The surface this nanobody covers is a stretch of beta strands bearing largely hydrophobic side chains, bordered by helices and loops. It belongs to a NO VEIN domain-containing protein from an unclassified Streptomyces, and the sequence may represent just one domain.

The target sequence is MERQYGVPREESWKSGLRQHVLADGSGDDSLGYDFLIHDGDRTLLYEVKASTGDRGEFELGESEVERASHLRPDETYTIVYVTHVLDNTHRRITPLPNPFSAPGLAGYRLVGTAMRLRFELPPG

The starting nanobody is QVQLVQSGGGLVQAGGSLRLSCAASVRDFSNYMMGWYRQAPGKQRELVADIIPPGLPFYADSGKGRFTISRDNAKNTVYLQMNRLKPEDTAVYYCHAQDIENPYNQAWGQGTQVTVSS

Predicted complex (target, then binder):
Amino acid sequence: MERQYGVPREESWKSGLRQHVLADGSGDDSLGYDFLIHDGDRTLLYEVKASTGDRGEFELGESEVERASHLRPDETYTIVYVTHVLDNTHRRITPLPNPFSAPGLAGYRLVGTAMRLRFELPPG
Amino acid sequence: QVQLVQSGGGLVQAGGSLRLSCAASVRDFSNYMMGWYRQAPGKQRELVADIIPPGLPFYADSGKGRFTISRDNAKNTVYLQMNRLKPEDTAVYYCHAQDIENPYNQAWGQGTQVTVSS
């Protein structure tokens, strides 16, 4: 996969997203994020989490927890939640806040013994 | 409160092109996912395309390869370029905005009619 700083090409983004989702978290877990994009003085970190339905739950692994909880001032960390990941017709993306940010702390519930976070999907 | 004002649209022959525009009245446009939806008579509103900051697009199948979403963050504007239009693309097109840090902070544009004649 071609590394791109800034806005990824549509085909590269779509191909990488499909591969990551079908592999179910087999990406590089050591980084704690899937995509890094520079936008002026900001660094945008995106982590993709996917579901075959729309349950509104996902897990964060240890590296994702570490990265999301220890950001530089110029960094943001956003969850890209993909619903209906195997259904080309109903697949949707929903950006969600960093679980450790103020909006994230207010909007997620911790469930189970792993860091599994529950949220309410907006009406679509 | 976010206000979305749409322009573009109208009547076009099959095979033609249109560009829709949507201007947002927000302080931090770069924190919004923008999108285009459409609703044909008797059908449910359906996604056409989304674009997350700073410009990463996601397309529904119906317009894939023919439609291009883009954004101009300096002008607080999102665009939908529609090429090779078909009669089945006839619908009211709606602009959508969603705060990436608060998914419940969202707004819709007023809608614009696109009519594709055969």
């Amino acid at each position: 996969m071609e590394r791109q700083y800034g806005v990824p090409r549509e085909e590269s983004w779509k191909s990488g997203l499909r591969q990551h989702v079908l592999a179910d978290g087999s990406g590089d877990d050591s980084l704690g994020y899937d995509f890094l994009i520079h936008d002026g003085d900001r660094t945008l970190l995106y982590e993709v989490k996917a579901s075959t339905g729309d349950r509104g739950e996902f897990e964060l692994g240890e590296s994702e927890v570490e990265r999301a909880s220890h950001l530089r001032p110029d960094e943001t960390y956003t969850i890209v939640y993909v619903t209906h990941v195997l259904d080309n017709t109903h697949r949707r993306i929903t950006p969600l806040p960093n679980p450790f940010s103020a909006p994230g702390l207010a909007g997620y519930r911790l469930v189970g013994t792993a860091m599994r976070l529950r949220f309410e999907l907006p009406p679509g | 409160q976010v206000q979305l004002v749409q322009s573009g649209g109208g009547l076009v022959q099959a095979g033609g092109s249109l560009r829709l525009s949507c201007a947002a009245s927000v302080r931090d446009f770069s924190n919004y996912m923008m999108g285009w939806y459409r609703q044909a008579p008797g059908k449910q509103r359906e996604l056409v395309a989304d674009i997350i900051p700073p410009g990463l697009p996601f397309y529904a199948d119906s317009g894939k390869g023919r439609f291009t979403i883009s954004r101009d963050n300096a002008k607080n504007t999102v665009y939908l370029q529609m090429n090779r239009l078909k009669p089945e693309d006839t619908a009211v097109y709606y602009c959508h905005a969603q705060d990436i840090e608060n998914p419940y902070n969202q707004a819709w544009g007023q809608g614009t009619q696109v009519t594709v004649s055969s």

Residues are numbered sequentially along each chain, without an antibody numbering scheme. Every structure and outcome here is computed, with nothing measured in a lab. Each mutant is made from, and compared with, the incumbent, the best design so far.

We begin with I100T in CDR3, where the binder's Ile100 rests against the target's Pro95. The predicted verdict is a loss. Threonine still reaches Pro95, but being smaller and more polar, it probably covers the ring less well.

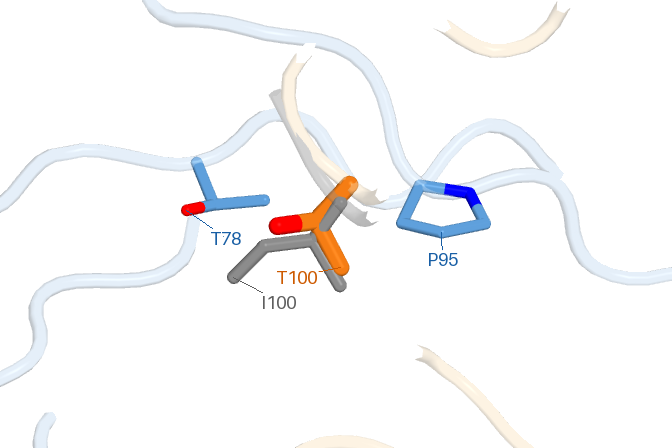
I100T beside the target's Thr78 and Pro95, with the old side chain gray, the new one orange and target residues blue. The close-ups each come from a single predicted structure, whose polar contacts are dashed; only those that persist from model to model count as bonds in the text.

L56F alters a CDR2 leucine that leans on the target's Trp13. This mutant should bind far less tightly than the incumbent. No reliable pose emerges, perhaps because a rigid ring cannot fit where the branched leucine does.

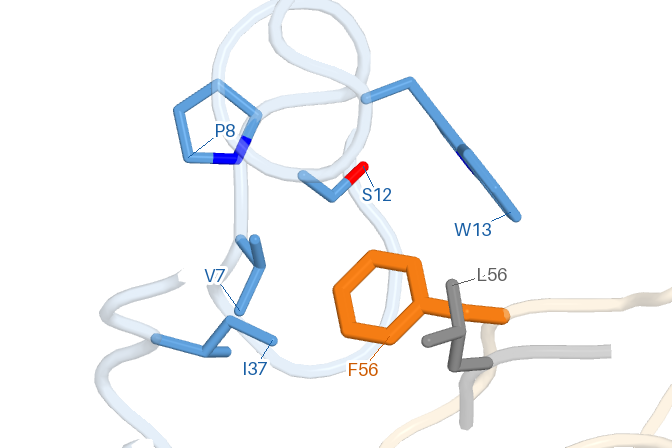
L56F with the target's Trp13 and Ile37.

P53D and Y104L come together. The binder's Pro53 makes a backbone hydrogen bond to the target's Tyr46, while its Tyr104 lies against the target's Pro122 and hydrogen-bonds to the Glu120 backbone. Given this pair, expected binding is greatly diminished. The binder's placement becomes uncertain, and either mutation could be responsible.

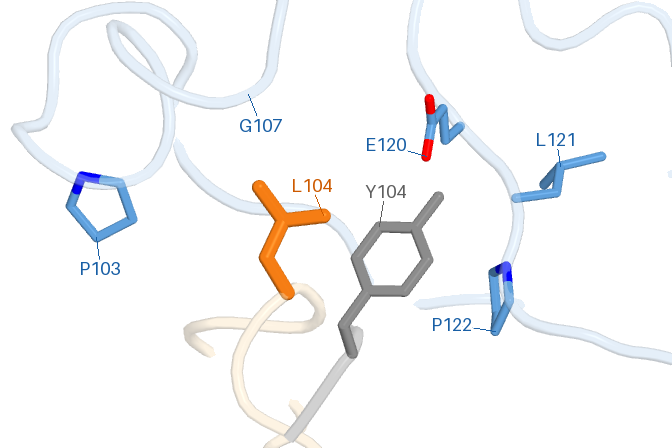
Y104L near the target's Glu120, Leu121 and Pro122.

P53H replaces the same proline, alongside G55S at a glycine with no consistent target contact. The predicted interaction benefits, and this mutant becomes the incumbent. His53 nestles against the target's Ile37, Asp39 and Leu44 and hydrogen-bonds to Asp39, while Ser55 only grazes Ile37. The binder shifts: its Pro54 leaves Ile37 and Asp39, and its Leu56 gains the target's Tyr46. Histidine's mix of flat ring and polar nitrogens plausibly suits this partly greasy, partly acidic patch, though the pair alone cannot assign credit.

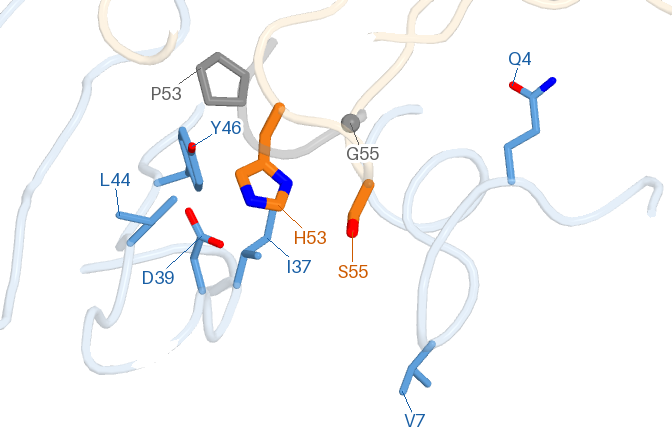
P53H and G55S with the target's Ile37, Asp39, Leu44 and Tyr46.

M33W changes a CDR1 methionine lying across the target's Ile93 and Pro95. The computed verdict is a large loss. No dependable pose results, and tryptophan may be too bulky for a space that flexible methionine can follow.

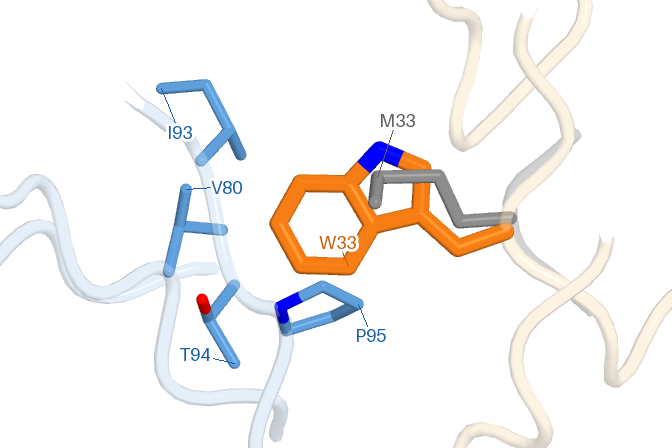
M33W overlaid on the incumbent's pose, near the target's Ile93 and Pro95.

M33I revisits that methionine, paired with P57W at a CDR2 proline lacking steady target contact. The mutant should bind much more weakly than the incumbent. Its pose is unresolved, so we cannot separate the effect of branching at 33 from that of replacing the proline.

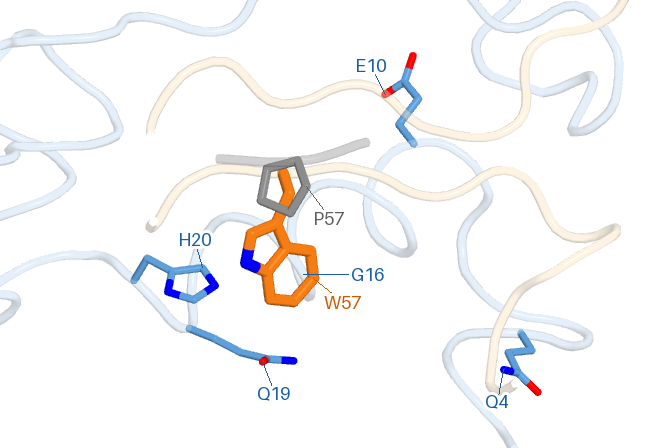
P57W near the target's Gly16, Gln19 and His20.

H53Y replaces the histidine that contacts the target's Ile37, Asp39 and Leu44. Given tyrosine here, expected binding drops sharply. There is no trustworthy pose to inspect, but the longer side chain may be unable to fit the patch while bonding to Asp39.

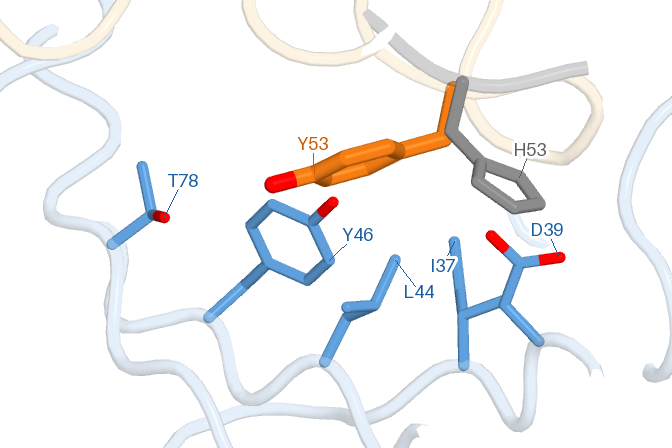
H53Y overlaid on the incumbent's pose, with the target's Ile37, Asp39 and Leu44.

S55G restores glycine where the binder's serine brushes the target's Ile37. The predicted interaction is essentially unaffected, and the incumbent keeps Ser55. Glycine brushes Ile37 too. Because this mutant retains His53 without the serine, it points to histidine as the source of the earlier gain.

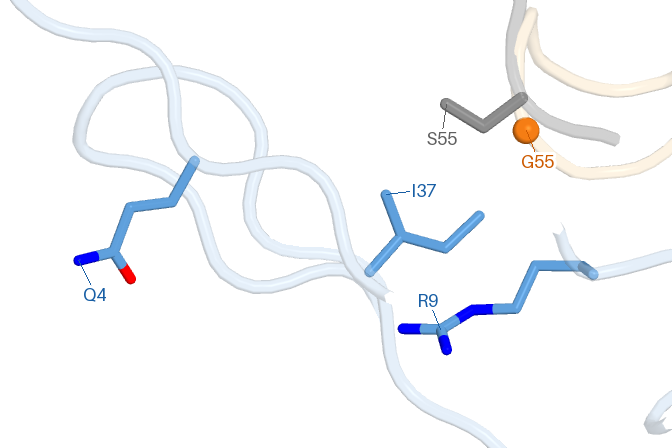
S55G near the target's Gln4, Arg9 and Ile37.

F58L shrinks a CDR2 phenylalanine that sits against the target's Arg91 and Ile93. The predicted verdict is a loss. Leucine keeps Ile93 but trades Arg91 for Leu17, and the binder shifts, its framework Leu47 moving from the target's Arg92 to Ile93. The broad aromatic face probably fills this site better.

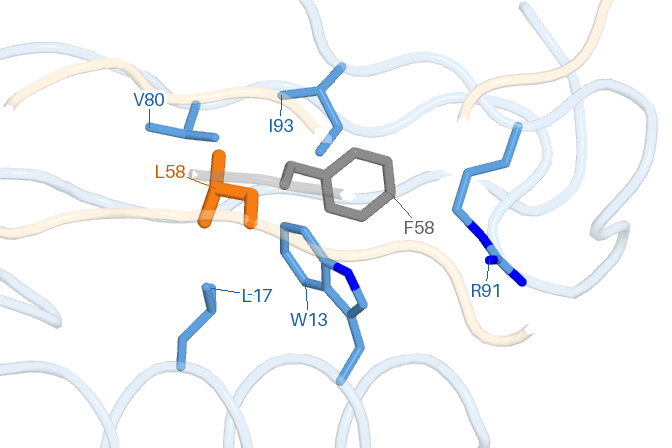
F58L with the target's Leu17, Arg91 and Ile93.

H53N again changes the histidine bonded to the target's Asp39. This mutant should bind less tightly than the incumbent. Asparagine hydrogen-bonds to the target's Tyr46 instead and gives up the packing on Ile37, Asp39 and Leu44, suggesting that polarity alone is insufficient.

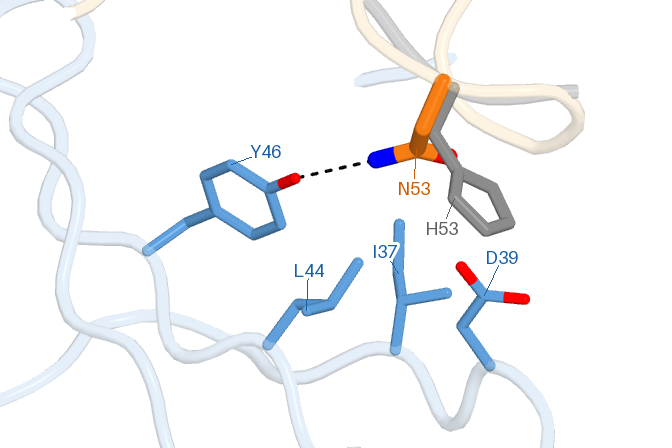
H53N with the target's Ile37, Asp39, Leu44 and Tyr46.

L56N is combined with P103L. The binder's Leu56 now sits among the target's Phe35, Ile37 and Tyr46, and the binder's Pro103 meets the target's Thr94, Leu96 and Pro122. Given both mutations, expected binding is severely diminished. No convincing pose forms. An amide in a hydrophobic cluster could be costly, as could loosening CDR3, and the two remain entangled.

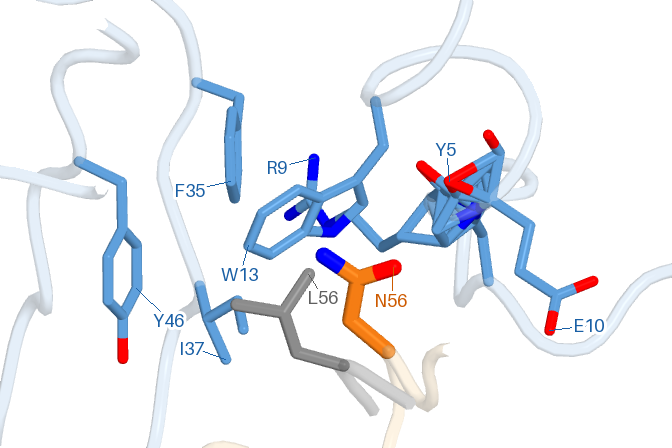
L56N overlaid on the incumbent's pose, with the target's Phe35, Ile37 and Tyr46.

Y59N changes a CDR2 tyrosine with no regular target contact. The modelled interaction is about the same, so the incumbent stays. Asparagine just skims the target's Ser12 and Trp13, consistent with a peripheral position.

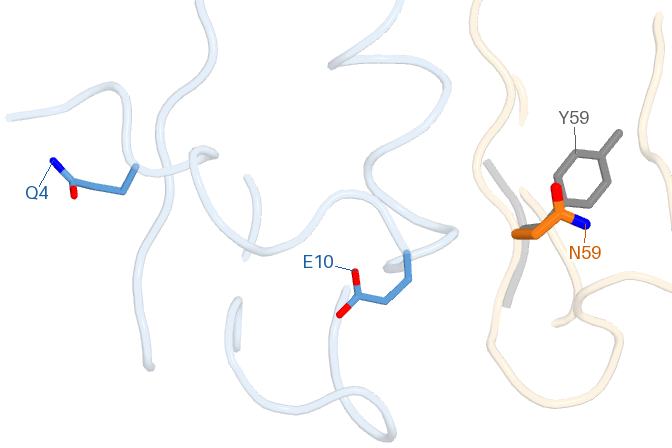
Y59N near the target's Gln4 and Glu10.

H53F and L56F replace the binder's histidine beside the target's Asp39 and its leucine beside Phe35, Ile37 and Tyr46. The computed verdict is a heavy loss. The binder finds no settled placement. Phenylalanine cannot supply histidine's hydrogen bond, but L56F already fared badly alone in the starting design, so the share due to H53F is unknown.

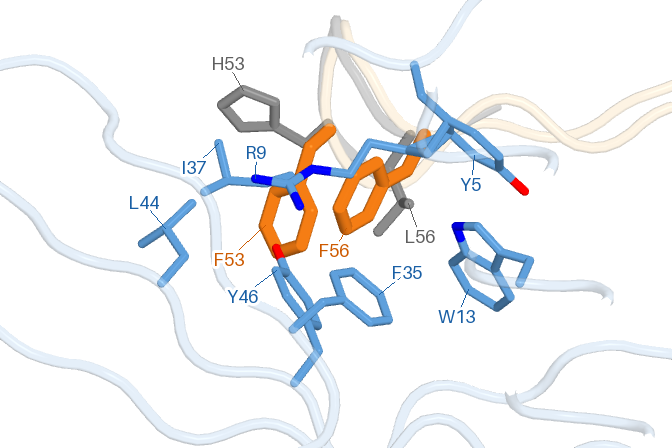
L56F and H53F overlaid on the incumbent's pose, with the target's Phe35, Ile37, Leu44 and Tyr46.

D99S removes a charge from a CDR3 position with no lasting target contact. This mutant should bind more tightly, and it becomes the incumbent. Serine makes no steady contact either, but the binder's Ile52 now meets the target's Pro95. The effect looks indirect, perhaps through loop shape or charge.

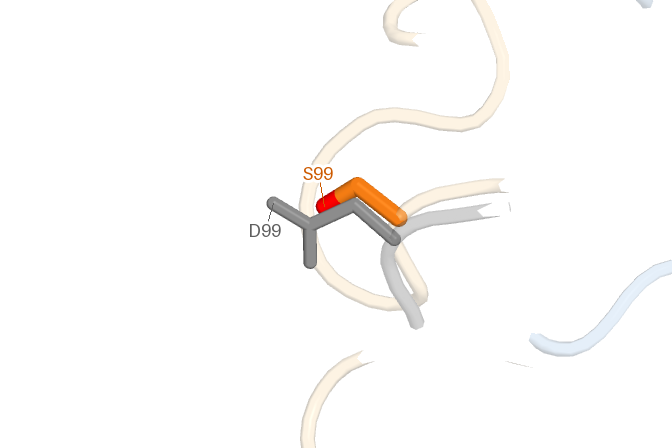
D99S, with no target residue close enough to draw.

P57E puts a charge in place of the CDR2 proline, which has no stable target contact. Given glutamate, expected binding is much diminished. Glu57 also stays clear of the target, yet the pose shifts, and the binder's Ile52 moves from the target's Pro95 to Tyr46. Proline may hold the backbone in a shape that positions its neighbors.

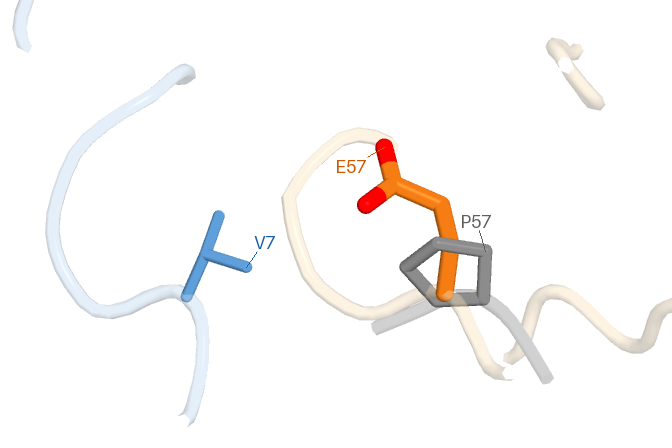
P57E near the target's Val7.

D50S changes a CDR2 aspartate that grazes the target's Ile93, while P103I changes the binder's proline against the target's Thr94, Leu96 and Pro122. The predicted interaction suffers. Ser50 has no steady contact, and Ile103 keeps the proline's partners, but the binder shifts and its Ile52 again leaves the target's Pro95. Neither mutation can be singled out.

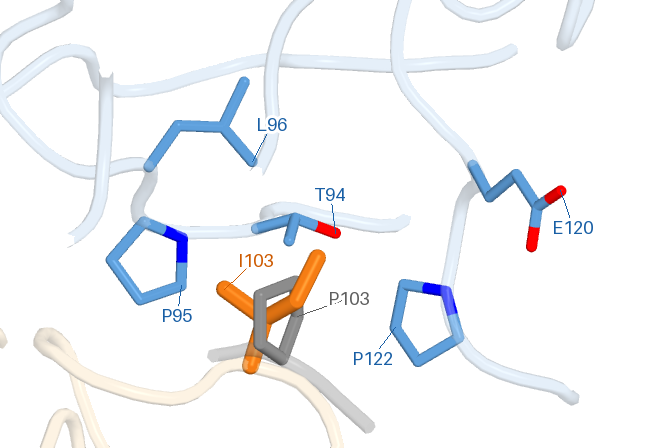
P103I with the target's Thr94, Leu96 and Pro122.

E101V alters a CDR3 glutamate resting on the target's own Pro103. The predicted verdict is a large loss. Valine keeps that contact, while the binder's Ile52 loses the target's Pro95. These contacts do little to explain so steep a drop.

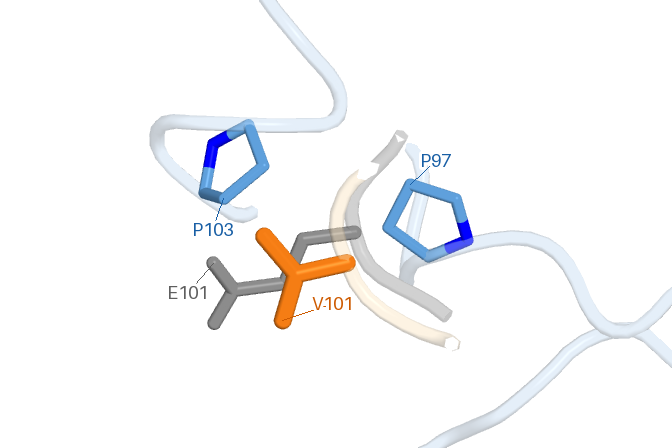
E101V beside the target's Pro97 and Pro103.

L56Y replaces the leucine among the target's Phe35, Ile37 and Tyr46. The mutant should bind far more weakly than the incumbent. As with phenylalanine, no credible pose appears, which suggests that this site has little room for an aromatic ring.

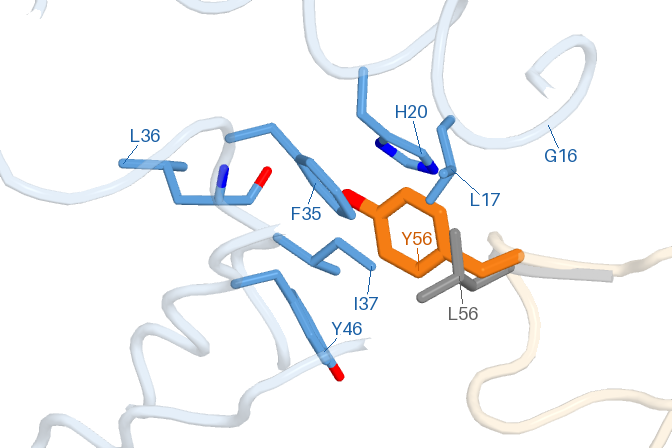
L56Y overlaid on the incumbent's pose, with the target's Phe35, Ile37 and Tyr46.

The best design overall carries P53H, G55S and D99S. Its predicted binding is far better than the starting design's, although confidence in the modelled interface is only moderate.

Its sequence is QVQLVQSGGGLVQAGGSLRLSCAASVRDFSNYMMGWYRQAPGKQRELVADIIHPSLPFYADSGKGRFTISRDNAKNTVYLQMNRLKPEDTAVYYCHAQSIENPYNQAWGQGTQVTVSS

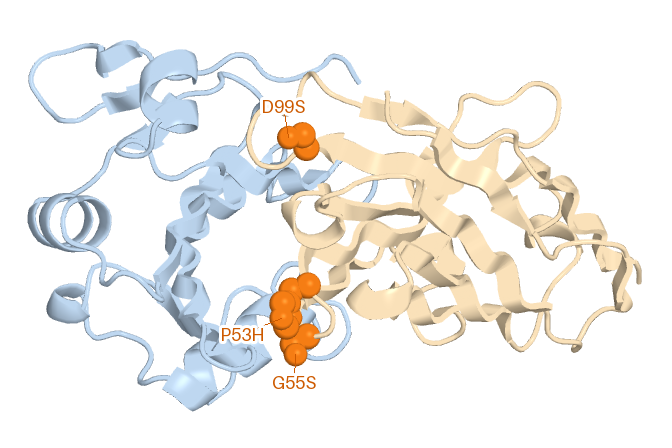
The final complex, with the target pale blue, the binder pale orange and side chains that differ from the start as orange spheres.

On this target, the predictions favor closely fitted hydrophobic side chains with one well-placed polar ring. In CDR2, that means histidine at 53 for the target's Ile37, Asp39 and Leu44, leucine at 56 for Phe35, Ile37 and Tyr46, and phenylalanine at 58 for Leu17 and Ile93. Around the target's Pro95, they favor the binder's flexible Met33 and nonpolar Ile100, joined by Ile52. The binder's Pro103 and Tyr104 cover the target's Leu96 and the stretch from Glu120 to Pro123, though neither is tested alone.

The predictions also favor keeping the binder's Pro57 and Glu101 and using serine rather than aspartate at 99, while positions 55 and 59 tolerate the changes tried. They argue against larger rings at 33 and 53, aromatics at 56, and smaller replacements such as asparagine at 53, leucine at 58 or threonine at 100.